# Varying a helical minibinder against shikimate kinase

The binder covers a mostly helical surface of shikimate kinase from Psychroflexus, where two phenylalanines lie among charged and polar side chains, and extends onto neighboring loop and strand residues. All structures here are modeled, and the binding outcomes are predictions drawn from them rather than measurements.

Target sequence: MKLVLLGYMGVGKSTLGKLIAKTFNIPFIDLDNYIENKEQLSISQLFELKGEIYFRKVEAEALIEILSKNEDYVLSLGGGTPVYADNMKSIMEALDVTSVYVKLNLEELRDRLFQQKESRPVIAHLSSKSDFDDFLRKHLFERQQFYFMADHVLNVTGKTESVSLDELTSLLNQNT

Starting binder, 74 residues: SAMELKLGELEEASEALEAEIEEIREKMEELKDEDPAYVKRLGEMEVEFKKGFAGFLKMFERSVERYREALRRQ

Computed backbone of the complex, before any changes:
């Protein structure tokens, strides 16, 4: 089984990805961590020292490298990964790869991300709750078209991790 | 089926995008004399939502075609 999880920041892709990887006894890979290990720099340092164009290039290269593996895995993407470098085309064309959009509604996203504001560079600079809400609505809607290119959608709104894991497990057993 | 679930999510997202655009227009009309700076920001957001909606519709058409192709393989 080769599973790719994608979606907006803050939806819990990595947490769910670790749980499903444990359930199927296969490796979990976080794409951002994979890139950091290869480049020996944090994502923030890559943007600062080498720029976004360089980061998106190495992101696309790392994605293709993982998609080309023969072994099974769960791969969690960054929130921006699907938007750039034809990465969704690469995922859709990869042999035996299933992609899932982990979707959380805007209200729940807003609440989660507001609590995490200081730790996320994309939103850390927003000073008012109104500016934060306006940014989030716009930014999500710009990206959502790419997320919906996934093979499946898992709506986790109002669900516990346990329920979300059970639903994902059932989805994968029915479609593999 | 997982494909039916995905189509349901796509329909829901399409309706939500249309509702957001309409809500922006209603708010702009409500505030046009009271908060012109905010009305200008709402106008900019409406443009971005319309761009996003156009991209979403193109993706939706492609998803429907992939579903129809999957049915033909049965």
């Amino acid at each position: 089984m080769k599973l790719v999880l994608l979606g907006y920041m803050g939806v819990g892709k990595s947490t769910l990805g670790k749980l499903i990887a444990k359930t199927f006894n296969i490796p979990f890979i976080d794409l951002d961590n994979y890139i950091e290990n290869k480049e020996q720099l944090s994502i923030s340092q890559l943007f600062e020292l080498k720029g976004e164009i360089y980061f998106r290039k190495v992101e696309a290269e790392a994605l293709i490298e993982i998609l080309s593996k023969n072994e099974d895995y769960v791969l969690s993407l960054g929130g921006g990964t699907p938007v750039y470098a034809d990465n969704m085309k690469s995922i859709m064309e990869a042999l035996d790869v299933t992609s899932v959009y982990v979707k959380l509604n805007l209200e729940e996203l807003r609440d989660r991300l507001f609590q995490q504001k200081e730790s996320r560079p994309v939103i850390a600079h927003l000073s008012s709750k109104s500016d934060f809400d306006d940014f989030l609505r716009k930014h999500l809607f710009e990206r959502q078209q790419f997320y919906f290119m996934a093979d499946h959608v898992l709506n986790v709104t109002g669900k516990t991790e346990s329920v979300s894991l059970d639903e994902l497990t059932s989805l994968l057993n029915q479609n593999t | 089926s997982a494909m039916e679930l995905k189509l349901g999510e796509l329909e829901e997202a399409s309706e939500a995008l249309e509702a957001e655009i309409e809500e922006i227009r209603e708010k702009m009309e409500e505030l046009k004399d009271e908060d012109p700076a905010y009305v200008k920001r709402l106008g900019e957001m409406e443009v971005e939502f319309k761009k996003g909606f156009a991209g979403f519709l193109k993706m939706f058409e492609r998803s429907v075609e992939r579903y129809r192709e999957a049915l033909r393989r049965q």

## F to R at position 56

Binder F56, on helix 2, rests against target F148. Bearing arginine here, the binder is predicted to bind less strongly than the starting design. No reliable pose emerges, possibly because a charged group is a poor replacement for a ring in a nonpolar contact.

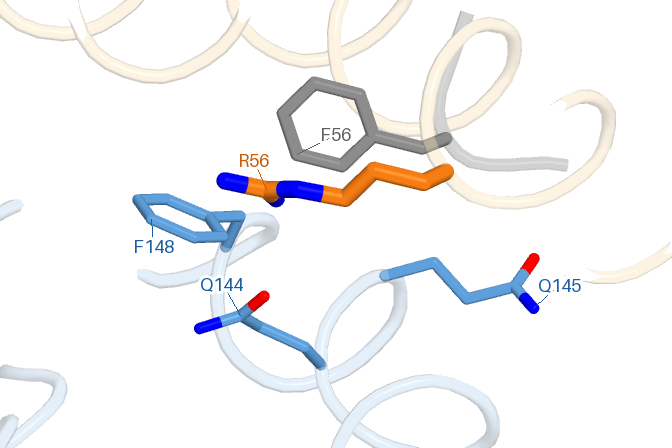
F to R at position 56, overlaid on the earlier pose, with the old side chain gray, the new one orange, and target Q144, Q145 and F148 blue. Throughout, dashed lines are the polar contacts of just the one model drawn; the text counts only contacts that most of the models share.

## Y to F at position 38 and F to N at position 56

On helix 2, binder Y38 grazes target D134, while F56 meets target F148. Predicted binding after both mutations is worse than that of the starting design. The binder's placement is uncertain. Losing the ring at 56 is a plausible cause, though the two effects cannot be separated.

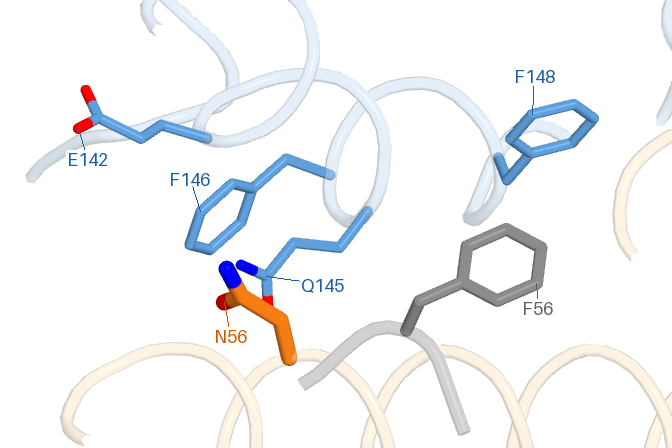
F to N at position 56, overlaid on the earlier pose, with target E142, Q145, F146 and F148.

## K to E at position 6 and L to F at position 10

On helix 1, binder K6 hydrogen bonds to the backbone of target F148 and A150, and binder L10 lies against F148. For binding, this pair of mutations is predicted to be detrimental. The model finds no dependable pose. Glutamate cannot donate lysine's hydrogen bonds, and phenylalanine may crowd F148, so either could be responsible.

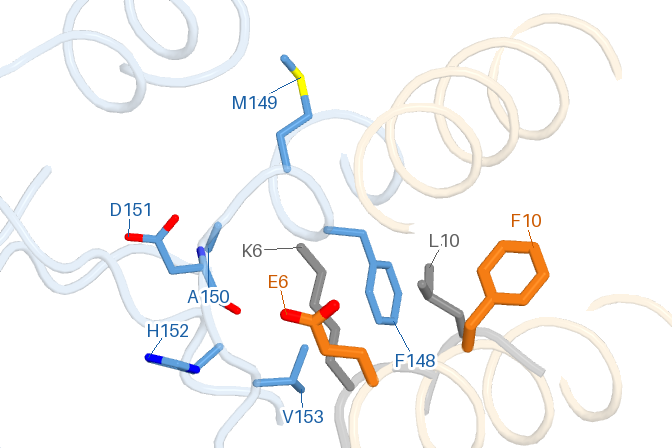
K to E at position 6 and L to F at position 10, overlaid on the earlier pose, with target F148 through V153.

## E to L at position 9

Binder E9, on helix 1, forms a salt bridge with target K103, hydrogen bonds to N155, and touches F148 and V153. With leucine in its place, the binder is expected to bind less strongly. No clear pose results, probably because leucine can make neither polar interaction.

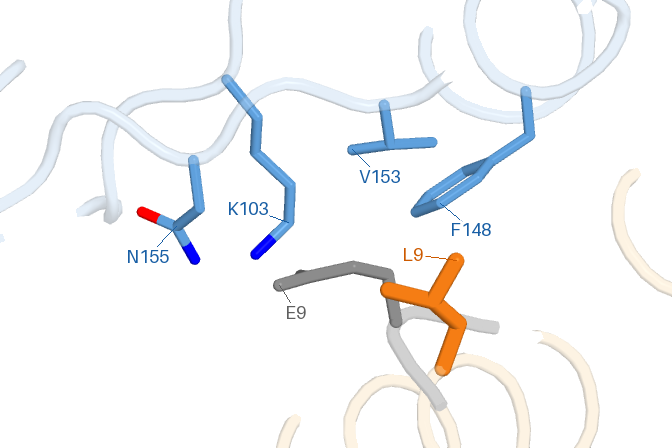
E to L at position 9, overlaid on the earlier pose, with target K103, F148, V153 and N155.

## L to K at position 10

Binder L10 makes a nonpolar contact with target F148. Modeled binding after the change to lysine is worse than that of the starting design, which remains the best design so far. The pose is unresolved, but the cost of partly burying a charge is a likely reason.

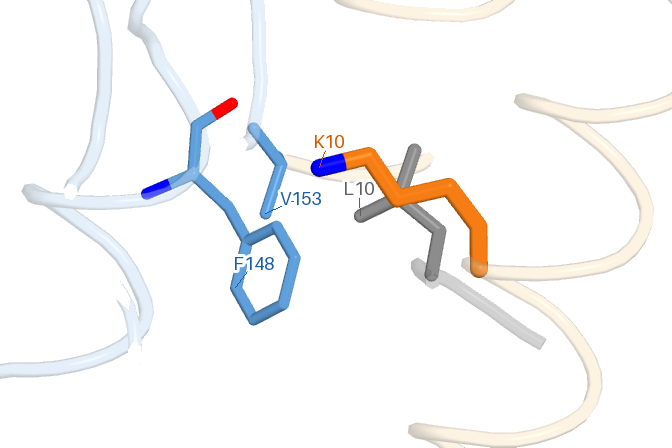
L to K at position 10, overlaid on the earlier pose, with target F148 and V153.

## L to Y at position 17

Binder L17, on helix 1, leans on target F141. For binding, tyrosine here is predicted to be highly beneficial, and it is carried forward. Y17 packs against target F141 and Q144 and hydrogen bonds to the F141 backbone. The ring probably broadens the contact while its hydroxyl fixes it in place.

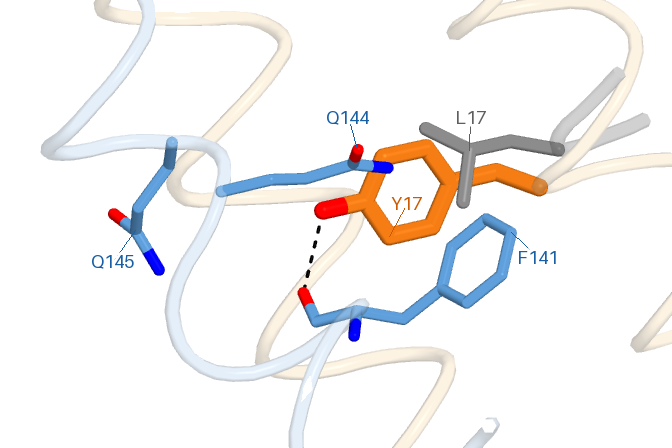
L to Y at position 17, with target F141, Q144 and Q145.

## E to A at position 48

Binder E48, on helix 2, touches target K138 but sits near the negative charge of target E142. Bearing alanine, the binder is predicted to bind more strongly and becomes the best design so far. A48 still touches K138, so the gain likely comes from removing repulsion between the glutamates.

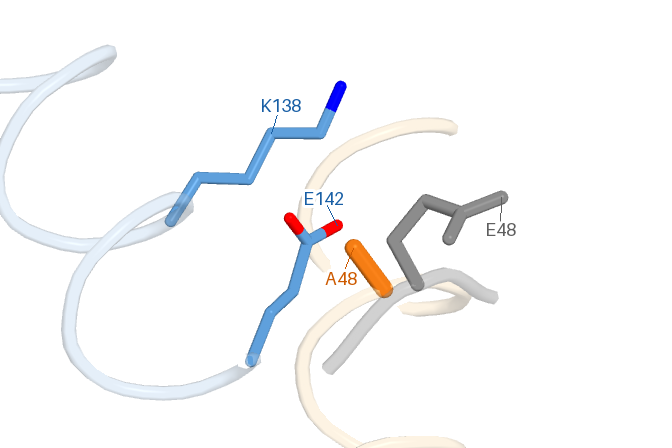
E to A at position 48, with target K138 and E142.

## F to E at position 49

Binder F49, on helix 2, nestles against target R137, K138 and F141. Computed binding after the mutation is far worse than that of the best design so far. E49 only brushes K138 and F141 and forms no salt bridge. Despite its positive charges, this patch seems to favor nonpolar packing.

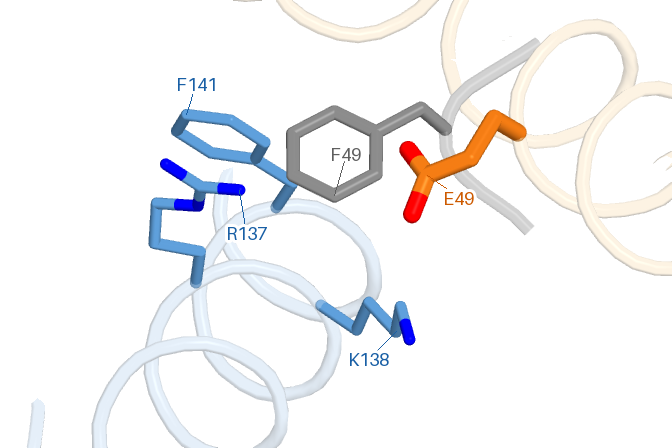
F to E at position 49, with target R137, K138 and F141.

## M to V at position 59

Binder M59, on helix 2, contacts target F148 and M149. For predicted binding, valine is beneficial, and it is kept. V59 has the same partners, while binder F56 loses a contact with target Q145. These contacts do not explain the gain, although a shorter side chain may give up less freedom on binding.

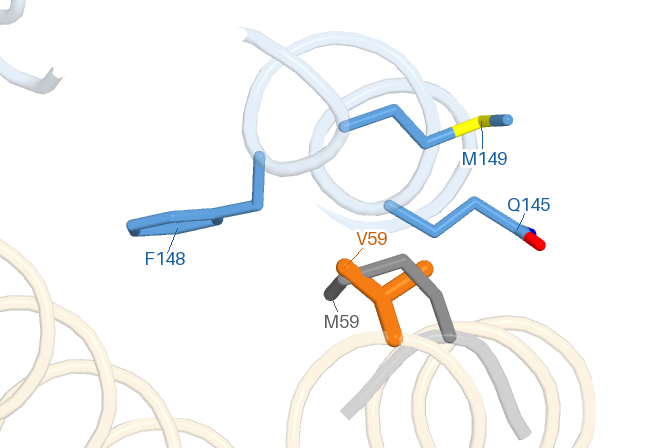
M to V at position 59, with target Q145, F148 and M149.

## G to K at position 55

Binder G55, on helix 2, scarcely reaches target Q145. With lysine here, the binder is expected to bind less strongly than the best design so far. K55 does pack against Q145, so the contacts alone leave the loss unexplained. Confining a long, charged side chain may cost more than it returns.

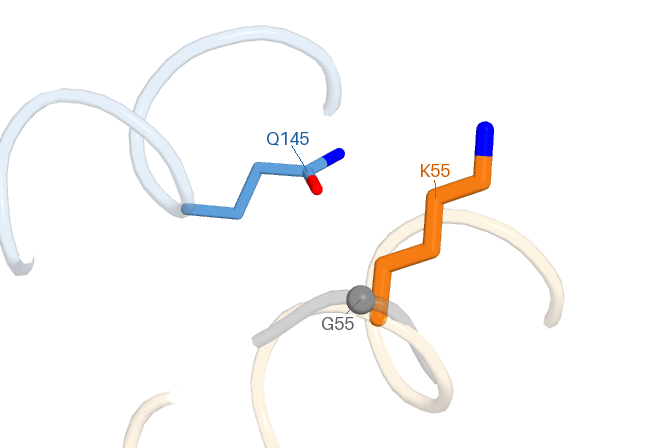
G to K at position 55, with target Q145.

## A to K at position 48

Binder A48 now sits against target K138 and E142. Predicted binding after the mutation is worse than that of the best design so far. K48 makes only a glancing contact with E142, and binder M45 loses its packing against target D134. With both charges nearby on the target, a small neutral residue may fit better than either glutamate or lysine.

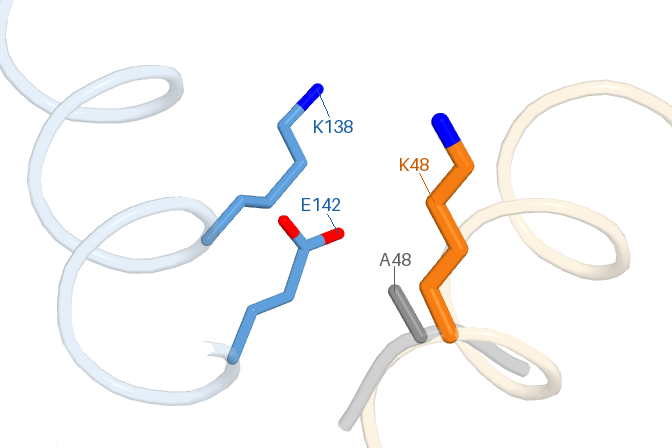
A to K at position 48, with target K138 and E142.

## Y to W at position 17

Binder Y17 lies against target F141 and hydrogen bonds to its backbone. For binding, tryptophan is computed to be detrimental, so tyrosine stays. W17 keeps the F141 packing but hydrogen bonds to target Q144 instead. Both leucine and tryptophan lack the backbone bond, which suggests that it contributes to tyrosine's advantage.

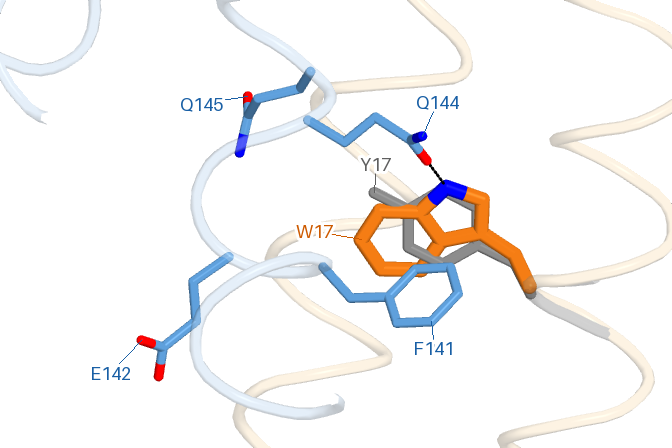
Y to W at position 17, with target F141, E142, Q144 and Q145.

## Y to E at position 38

In the best design so far, binder Y38 hydrogen bonds to target D134. Bearing glutamate, the binder is predicted to bind with about the same strength, and the mutation is not kept. E38 has no lasting target contact, but binder R41 gains a salt bridge with D134, which may compensate.

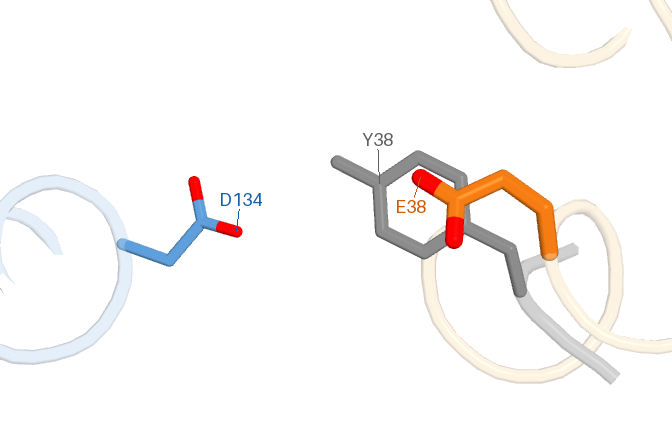
Y to E at position 38, with target D134.

## L to M at position 10 and F to V at position 49

Binder L10 touches target F148, and binder F49 spans target R137, K138 and F141. Modeled binding after both mutations is better than that of the best design so far, and both are carried forward. M10 still meets F148, while V49 retains only F141. Binder E20 gains packing against target R137, and binder F56 regains target Q145. The helices may settle more comfortably, but neither mutation can be credited alone.

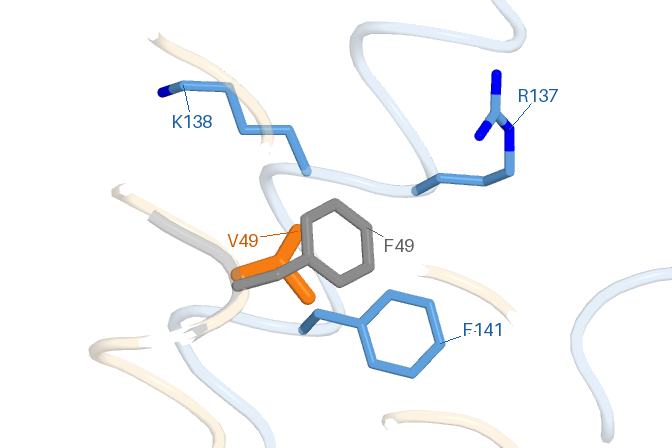
F to V at position 49, with target R137, K138 and F141.

## F to Y at position 56

Binder F56 contacts target Q145 and F148. For binding, tyrosine is predicted to be severely detrimental, so phenylalanine stays. The model cannot place the binder with confidence. Only a hydroxyl is added, which, alongside the arginine and asparagine designs, suggests a snug site that tolerates polar groups poorly.

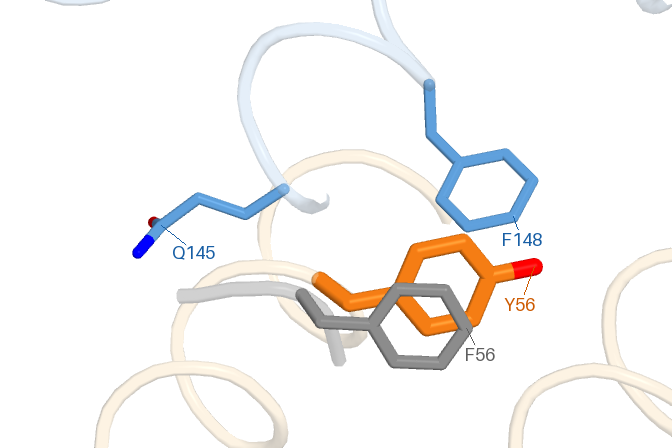
F to Y at position 56, with target Q145 and F148.

## M to W at position 10

Binder M10 rests on target F148. With tryptophan here, the binder is expected to bind far less strongly than the best design so far. W10 hardly reaches F148, and binder M45 loses target K138. Binder E12 and E23 gain salt bridges with target K103 and R137, respectively, and binder V59 picks up target Q145. The bulky ring may shift the binder into a poorer fit that these additions cannot offset.

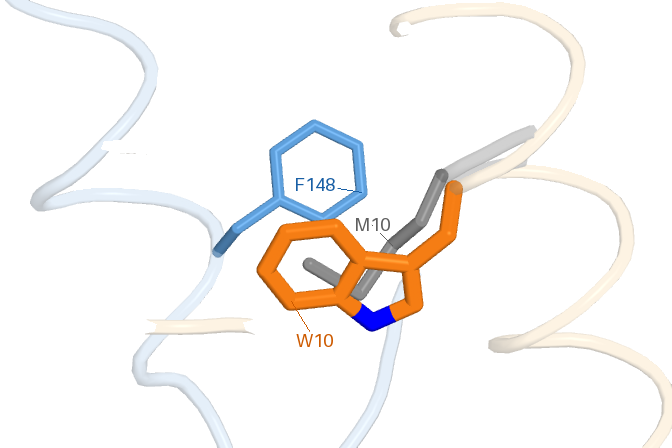
M to W at position 10, with target F148.

## The best design overall

The best design carries L to M at position 10, L to Y at position 17, E to A at position 48, F to V at position 49 and M to V at position 59. Its predicted binding is far better than that of the starting design, and its interface is modeled with confidence.

Final sequence: SAMELKLGEMEEASEAYEAEIEEIREKMEELKDEDPAYVKRLGEMEVAVKKGFAGFLKVFERSVERYREALRRQ

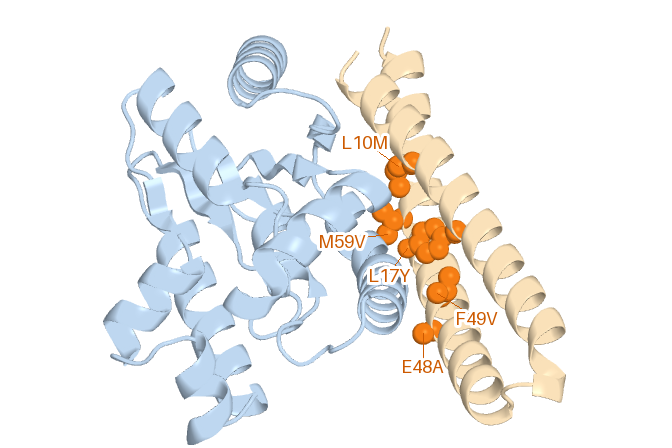
The whole final complex, with the target pale blue, the binder pale orange, and side chains that differ from the start as orange spheres.

## What this target wants from a binder

The predictions favor nonpolar cover over the target's two phenylalanines. Binder M10, A13, F56 and V59 surround target F148, while binder A16, Y17 and V49 meet target F141. Position 17 does best with tyrosine, which adds a backbone hydrogen bond, and position 56 with phenylalanine. Valine suits position 59, and methionine at 10 with valine at 49 is favored as a pair.

Polar contacts flank this core. Binder K6 donates hydrogen bonds to the target backbone, binder E9 engages target K103 and N155, and binder E20, never varied here, pairs with target R137. Beside target K138 and E142, small, neutral alanine is preferred at position 48.

The predictions argue against the charged residues tried at binder positions 10, 48, 49, 55 and 56, tryptophan at 10 or 17, a hydroxyl on the ring at 56, and leucine in place of E9.